# Side-chain replacements in a minibinder for a salutaridine reductase-like protein

The target is a salutaridine reductase-like protein from Mesangiospermae.

Target sequence: MAETIESPTVATKRCAVVTGANKGIGLEICRQLASKGVLVVLTARDEKKGLQAVENLKATGLCNVIFHQLDVMDPSSIASLGDFVKSHFGKLDILVTLFYWNQRFTT

Starting binder: QPYFEVPLGIGILFENIKSEEDAEKKYEEFIKYFLEREDLSKEEKKEFKKAVKKNKKRFKKYKKLIKLVNN

Backbone model:
Amino acid sequence: MAETIESPTVATKRCAVVTGANKGIGLEICRQLASKGVLVVLTARDEKKGLQAVENLKATGLCNVIFHQLDVMDPSSIASLGDFVKSHFGKLDILVTLFYWNQRFTT
Amino acid sequence: QPYFEVPLGIGILFENIKSEEDAEKKYEEFIKYFLEREDLSKEEKKEFKKAVKKNKKRFKKYKKLIKLVNN
């Protein structure tokens, strides 16, 4: 008998928000999370750049990425993202924040 | 583990966050965990401490996002 629990379709599909994710560190994090089956909300302040980043990721075969605009300095932008996450996914499982640290010399 | 390394930096993962205080504890745990790494040289740890100072404002902004994880 297959183990089908009411939660495997929803509970195992985790949702993550990644800040500043249209390029650099955030974009790479989105790529790695999406490749592991996480549903990724790629957020960026610039909508055009964020939509392009999502399209680029989808072009590599990663279809579990979506864009939502976010300005972390704007309370209404934060609330809008919160409403979006609740209405589309029910809850946010992971918030990913960026820590900039260049360690080019370690390898 | 509380973070996710990529070539140009680190993604700090916040799961099961119930308050800004909890987020601050997890952030401090990340810093402590990283500084306790034995595969980092003294110089690398010194540079990481500088990075902590540079990232301080960014973390303060991210605390406002805790409501998204929310409650």

All structures and binding effects here are computational predictions, untested by experiment.

## Step 1: L8I

Binder loop residue L8 rests against target I25. How does isoleucine compare with the reference, the best design so far, which for now is the starting binder?

Result: Predicted binding is unchanged, and L8 stays. I8 keeps the contact and also reaches target G24, so the two similar side chains seem interchangeable here.

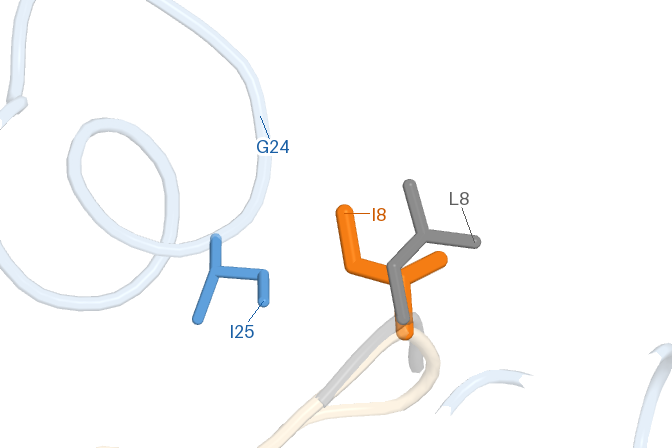
L8I beside target G24 and I25, with the old side chain gray, the new one orange and target residues blue. Dashes in these pictures mark polar contacts in a single prediction; the text goes by what most predictions agree on, which may be fewer bonds.

## Step 2: L13M

L13, on the binder's second strand, touches target I94 and V96. What does a more flexible methionine do?

Result: Predicted binding holds steady, and the reference stands. M13 retains only I94, suggesting that the V96 contact matters little.

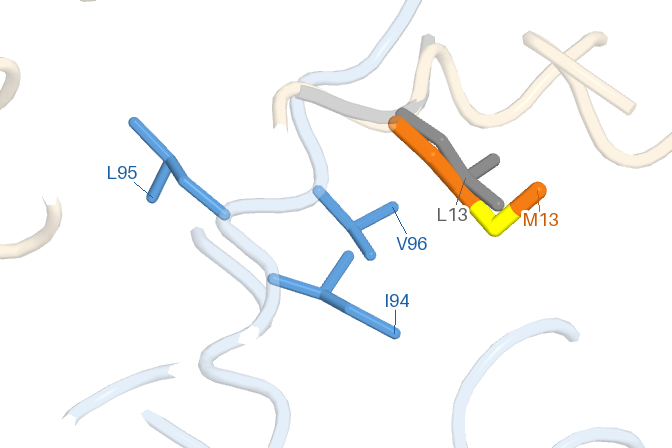
L13M with target I94, L95 and V96.

## Step 3: I12E + R58E

Binder I12 forms a backbone hydrogen bond with target T97 and touches F99. R58, on the binder's second helix, lies against target L98 and Y100. What happens with glutamate at both positions?

Result: Predicted binding is greatly reduced, and the pair is dropped. The binder cannot be placed reliably. Burying negative charge against nonpolar surface is probably costly, though either replacement could be responsible.

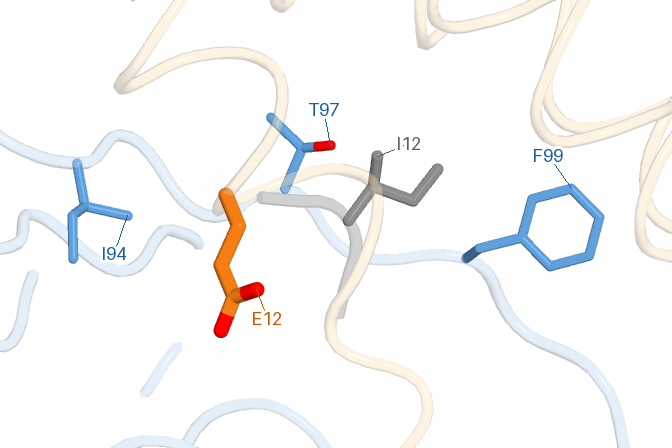
I12E, overlaid on the earlier pose, with target I94, T97 and F99.

## Step 4: F34L + A51S

F34, on the binder's first helix, meets target W101, while A51, on the second, meets target F99 and W101. How do leucine and serine fare?

Result: The pair is predicted to impair binding and is discarded. The pose shifts, L34 has no consistent partner, and S51 only grazes target F99. Weaker packing around these aromatic rings is a likely cause.

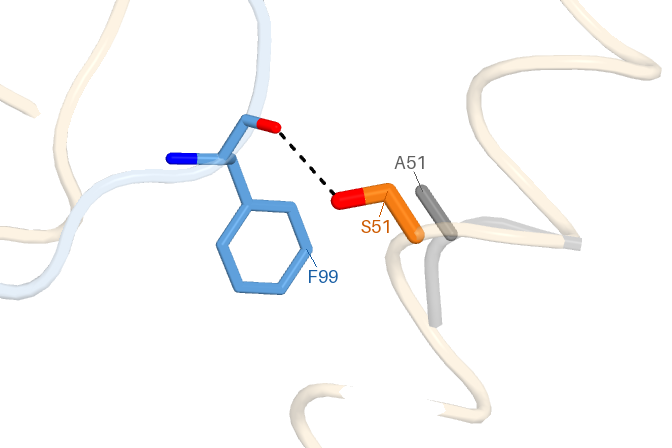
A51S near target F99, with the old binder overlaid on the new pose.

## Step 5: L65R

L65, on the binder's second helix, nestles against target L70, I78 and L95. What follows when it becomes arginine?

Result: Predicted binding falls sharply, so L65 stays. No dependable pose emerges, probably because this hydrophobic patch cannot accommodate a long, charged side chain.

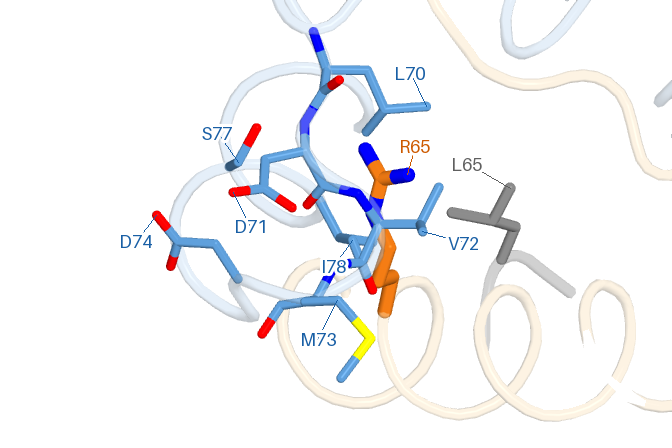
L65R, overlaid on the earlier pose, with target residues including L70, V72 and I78.

## Step 6: F4Y

F4, on the binder's first strand, contacts target I29, Q32 and K36. What is the effect of adding a hydroxyl?

Result: Predicted binding is unchanged, and F4 remains. Y4 preserves the packing and hydrogen-bonds to target K36, a bond that may merely substitute for one to water.

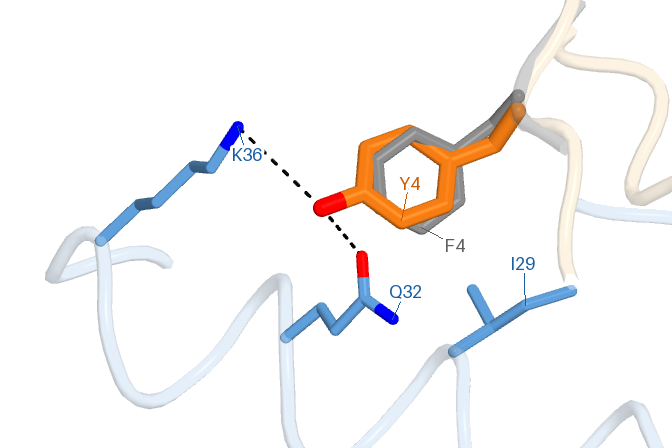
F4Y with target I29, Q32 and K36.

## Step 7: F4L + G9D

Binder F4 lies on target I29, Q32 and K36, while loop residue G9 skims target I25, F99 and W101. What do leucine and aspartate do together?

Result: The pair leaves predicted binding about level and is not kept. In a shifted pose, L4 pairs its backbone with target F105, and D9 touches target Y100. New contacts along the target's tail may offset those lost.

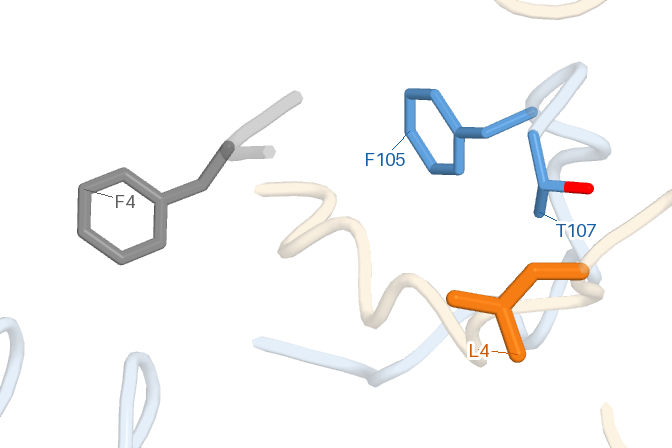
F4L near target F105 and T107, with the old binder overlaid on the new pose.

## Step 8: L13E

Binder L13 sits against target I94 and V96. How does a charged side chain fare here?

Result: Predicted binding is unchanged, and the reference stays. The pose shifts, but E13 touches both residues. Perhaps its carbon stem does the packing while its charge reaches water.

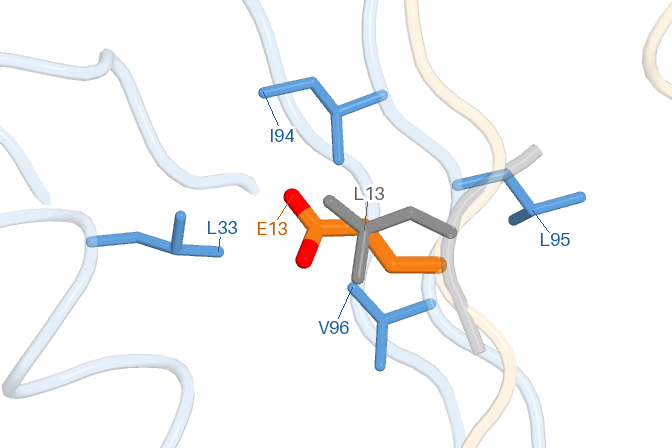
L13E with target L33, I94, L95 and V96.

## Step 9: E5N + I10L

E5, on the binder's first strand, has no consistent target partner. I10, on the second, meets target F99 through both a backbone hydrogen bond and its side chain. What do asparagine and leucine change?

Result: Predicted binding is greatly improved, and this becomes the reference. L10 keeps the F99 interactions, and N5 brushes target I25. The pose shifts, bringing binder F4 onto target I25 and binder L8 onto target L98 and Y100. This repacking may explain the gain, which cannot be assigned to either replacement alone.

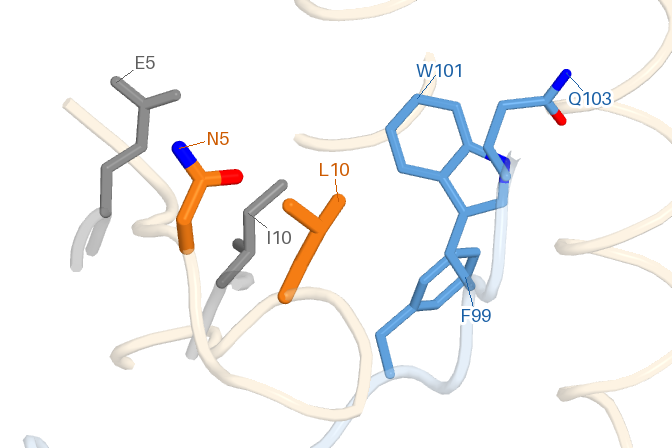
I10L and E5N with target F99, W101 and Q103.

## Step 10: E15M

In this reference, E15 on the binder's second strand only lightly touches target R14 and D93. What does methionine do there?

Result: Predicted binding is strongly reduced, so E15 stays. M15 makes the same faint contacts, which do not explain the drop. Lost attraction to target R14 is plausible, since E15 forms a salt bridge with it in the starting model.

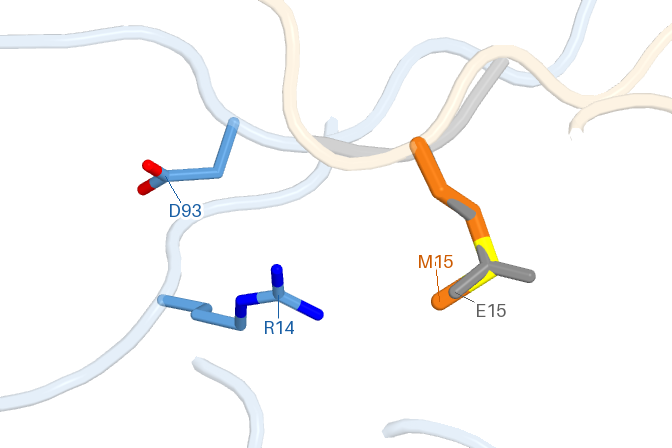
E15M with target R14 and D93.

## Step 11: G11L

G11, on the binder's second strand, scarcely reaches target T97. What happens when it gains a leucine side chain?

Result: Predicted binding is improved, and G11L joins the reference. L11 presses against target I25, V96 and L98, apparently filling hydrophobic space that glycine leaves empty.

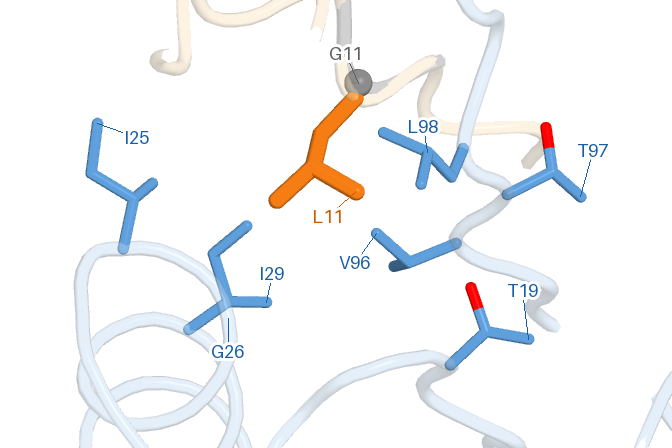
G11L among target residues including I25, V96 and L98.

## Step 12: F48I + N55W

On the binder's second helix, F48 contacts target F99 and W101. N55 touches target F99 and Y100 and hydrogen-bonds to the latter's backbone. How do isoleucine and tryptophan compare?

Result: The pair is predicted to impair binding severely and is dropped. I48 keeps only W101, and W55 lies on target L98 and F99 without the hydrogen bond. Losing the ring at 48, the bond at 55, or both may be responsible.

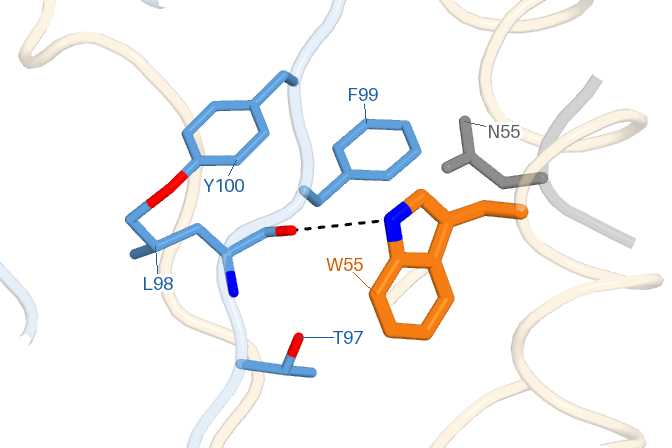
N55W with target T97, L98, F99 and Y100.

## Step 13: K61Q

K61, on the binder's second helix, rests on target V72 and I78. What does neutral glutamine do?

Result: K61Q is predicted to improve binding and enters the reference. Q61 keeps both contacts and hydrogen-bonds to the backbone of V72, which probably helps anchor the helix. Elsewhere, binder N5 gains a hydrogen bond to the backbone of target F105.

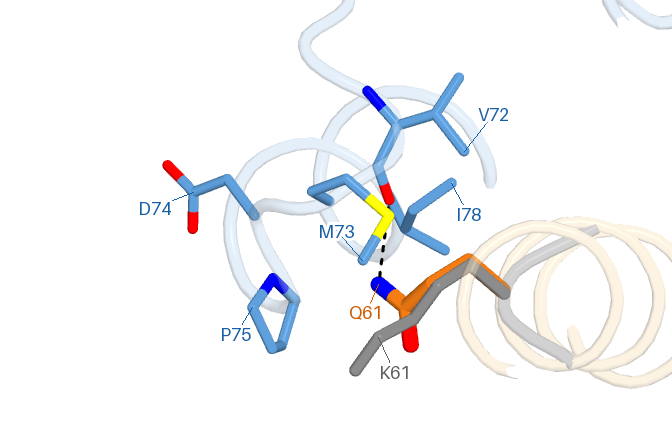
K61Q with target V72, M73, D74, P75 and I78.

## Step 14: N16W

Binder loop residue N16 pairs its backbone with target D93. What is the effect of a bulky tryptophan?

Result: Predicted binding drops steeply, and N16 is retained. W16 keeps the bond and touches target R14, while binder N5 and L40 lose target F105. The local contacts offer no clear explanation.

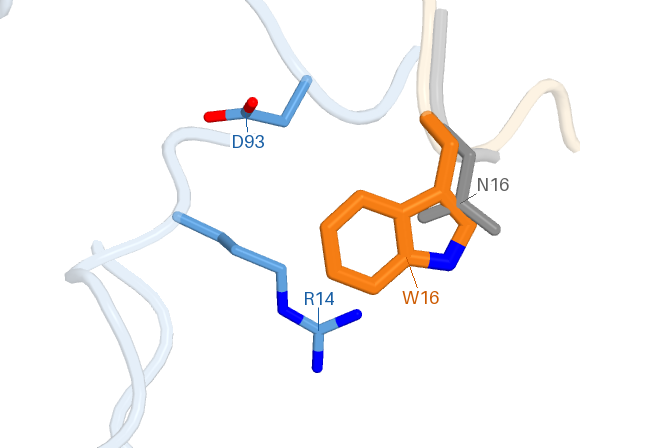
N16W with target R14 and D93.

## Step 15: N5F

Binder N5 touches target F105 and hydrogen-bonds to its backbone. How does phenylalanine compare?

Result: Predicted binding is unchanged, so N5 stays. F5 moves onto target Q103, which also gains hydrogen bonds from the backbone of binder V6 and G9. The target's tail seems to allow alternative arrangements.

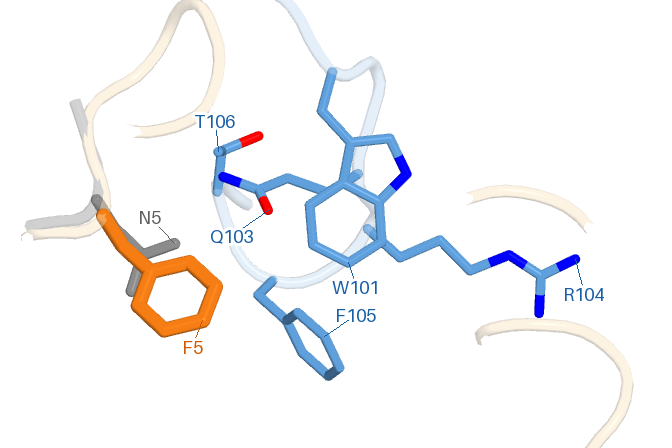
N5F with target W101, Q103, R104, F105 and T106.

## Step 16: V6G + Y62F

Binder loop residue V6 touches target I25. Y62, on the second helix, contacts target T19, V72, L95 and T97 and hydrogen-bonds to the backbone of L98. What follows from trimming both?

Result: Predicted binding is reduced, and the pair is discarded. G6 has no lasting contact, and F62 keeps the packing but lacks the hydroxyl for the bond. Either loss could account for the decline.

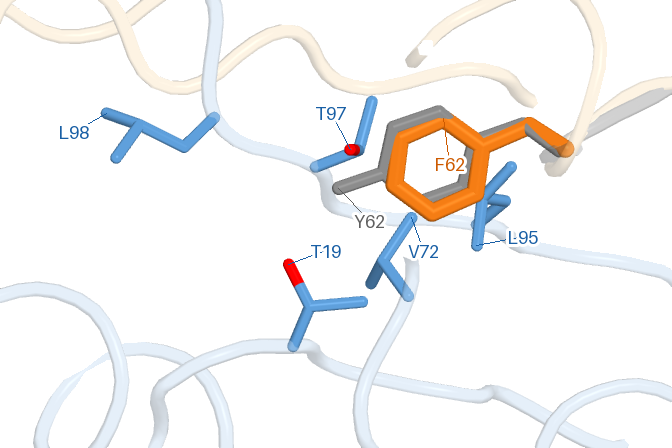
Y62F with target T19, V72, L95, T97 and L98.

## Step 17: F48Q + N55L

Binder F48 covers target F99 and W101, and binder N55 touches target F99 and bonds to the Y100 backbone. What if 48 becomes polar and 55 nonpolar?

Result: Predicted binding is greatly reduced, and the reference stands. Q48 only grazes target Q103, while L55 touches F99 without bonding to Y100. As in step 12, ring and hydrogen bond disappear together, so their contributions cannot be separated.

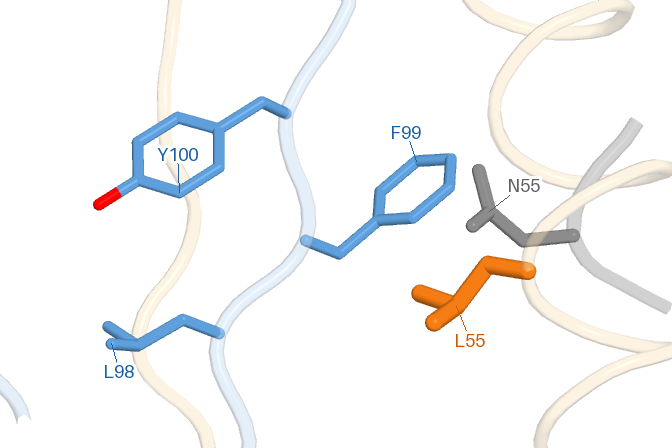
N55L with target L98, F99 and Y100.

## Step 18: F4H

Binder F4 now lies against target I25 and I29. How does histidine's more polar ring fare?

Result: F4H is predicted to impair binding heavily, so F4 stays. H4 leaves the isoleucines and pairs its backbone with target F105, while binder V6 and L8 also lose packing. L4 makes a similar move in step 7 without penalty, so this later reference may depend more on that hydrophobic cluster.

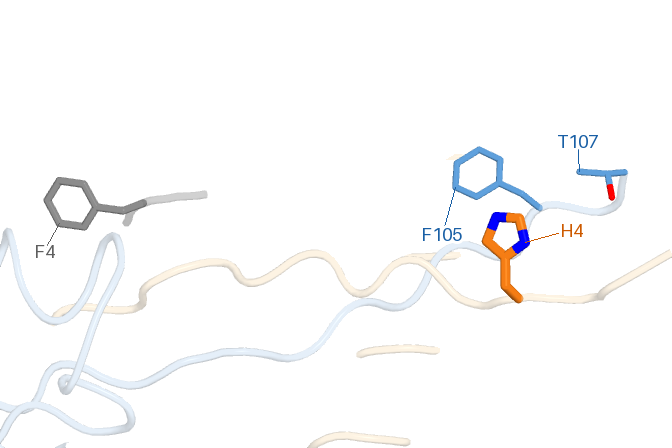
F4H near target F105 and T107, with the old binder overlaid on the new pose.

## Step 19: N70D

N70, at the end of the binder's second helix, touches target L92 and hydrogen-bonds to its backbone. What does aspartate do?

Result: Predicted binding is reduced, and N70 remains. D70 has no consistent target contact. The bond probably needs asparagine's amide as a donor, which aspartate lacks.

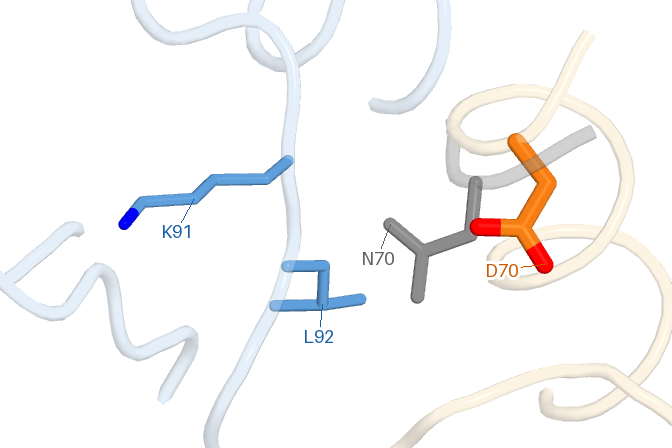
N70D with target K91 and L92.

## What the predictions favor

The best design carries E5N + I10L + G11L + K61Q. Its predicted binding is greatly improved over the start, and its interface is modeled with confidence.

Final binder: QPYFNVPLGLLILFENIKSEEDAEKKYEEFIKYFLEREDLSKEEKKEFKKAVKKNKKRFKQYKKLIKLVNN

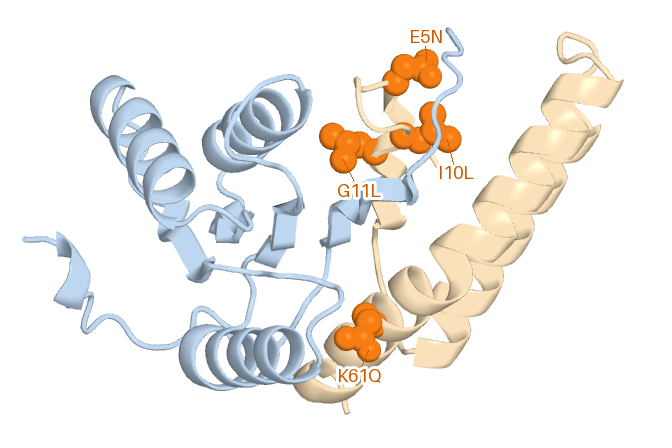
The final complex, with the target pale blue, the binder pale orange and side chains that differ from the start as orange spheres.

The predictions favor a binder strand that pairs with the target backbone, through L10, I12 and F14 opposite target F99, T97 and L95. Nonpolar side chains fill in around it: binder L11 against target I25, V96 and L98, binder F4 against target I25 and I29, and binder L65 against target I78, L81 and L92. Binder F34, F48 and A51 cover the target's aromatic patch at F99 and W101, although they are varied only in paired replacements.

Polar side chains are favored where they have a specific partner. Binder Q61 and N70 bond to the backbone of target V72 and L92, and binder E15 forms a salt bridge with target R14. Binder N55 and Y62 bond to the backbone of target Y100 and L98, again with evidence only from pairs. Binder positions 5, 8 and 13 tolerate the alternatives tried against their references.

The models argue against arginine at binder position 65, aspartate at 70, methionine at 15, tryptophan at 16 and histidine at 4. They also disfavor glutamates at 12 and 58 together, and replacing F48 and N55 together.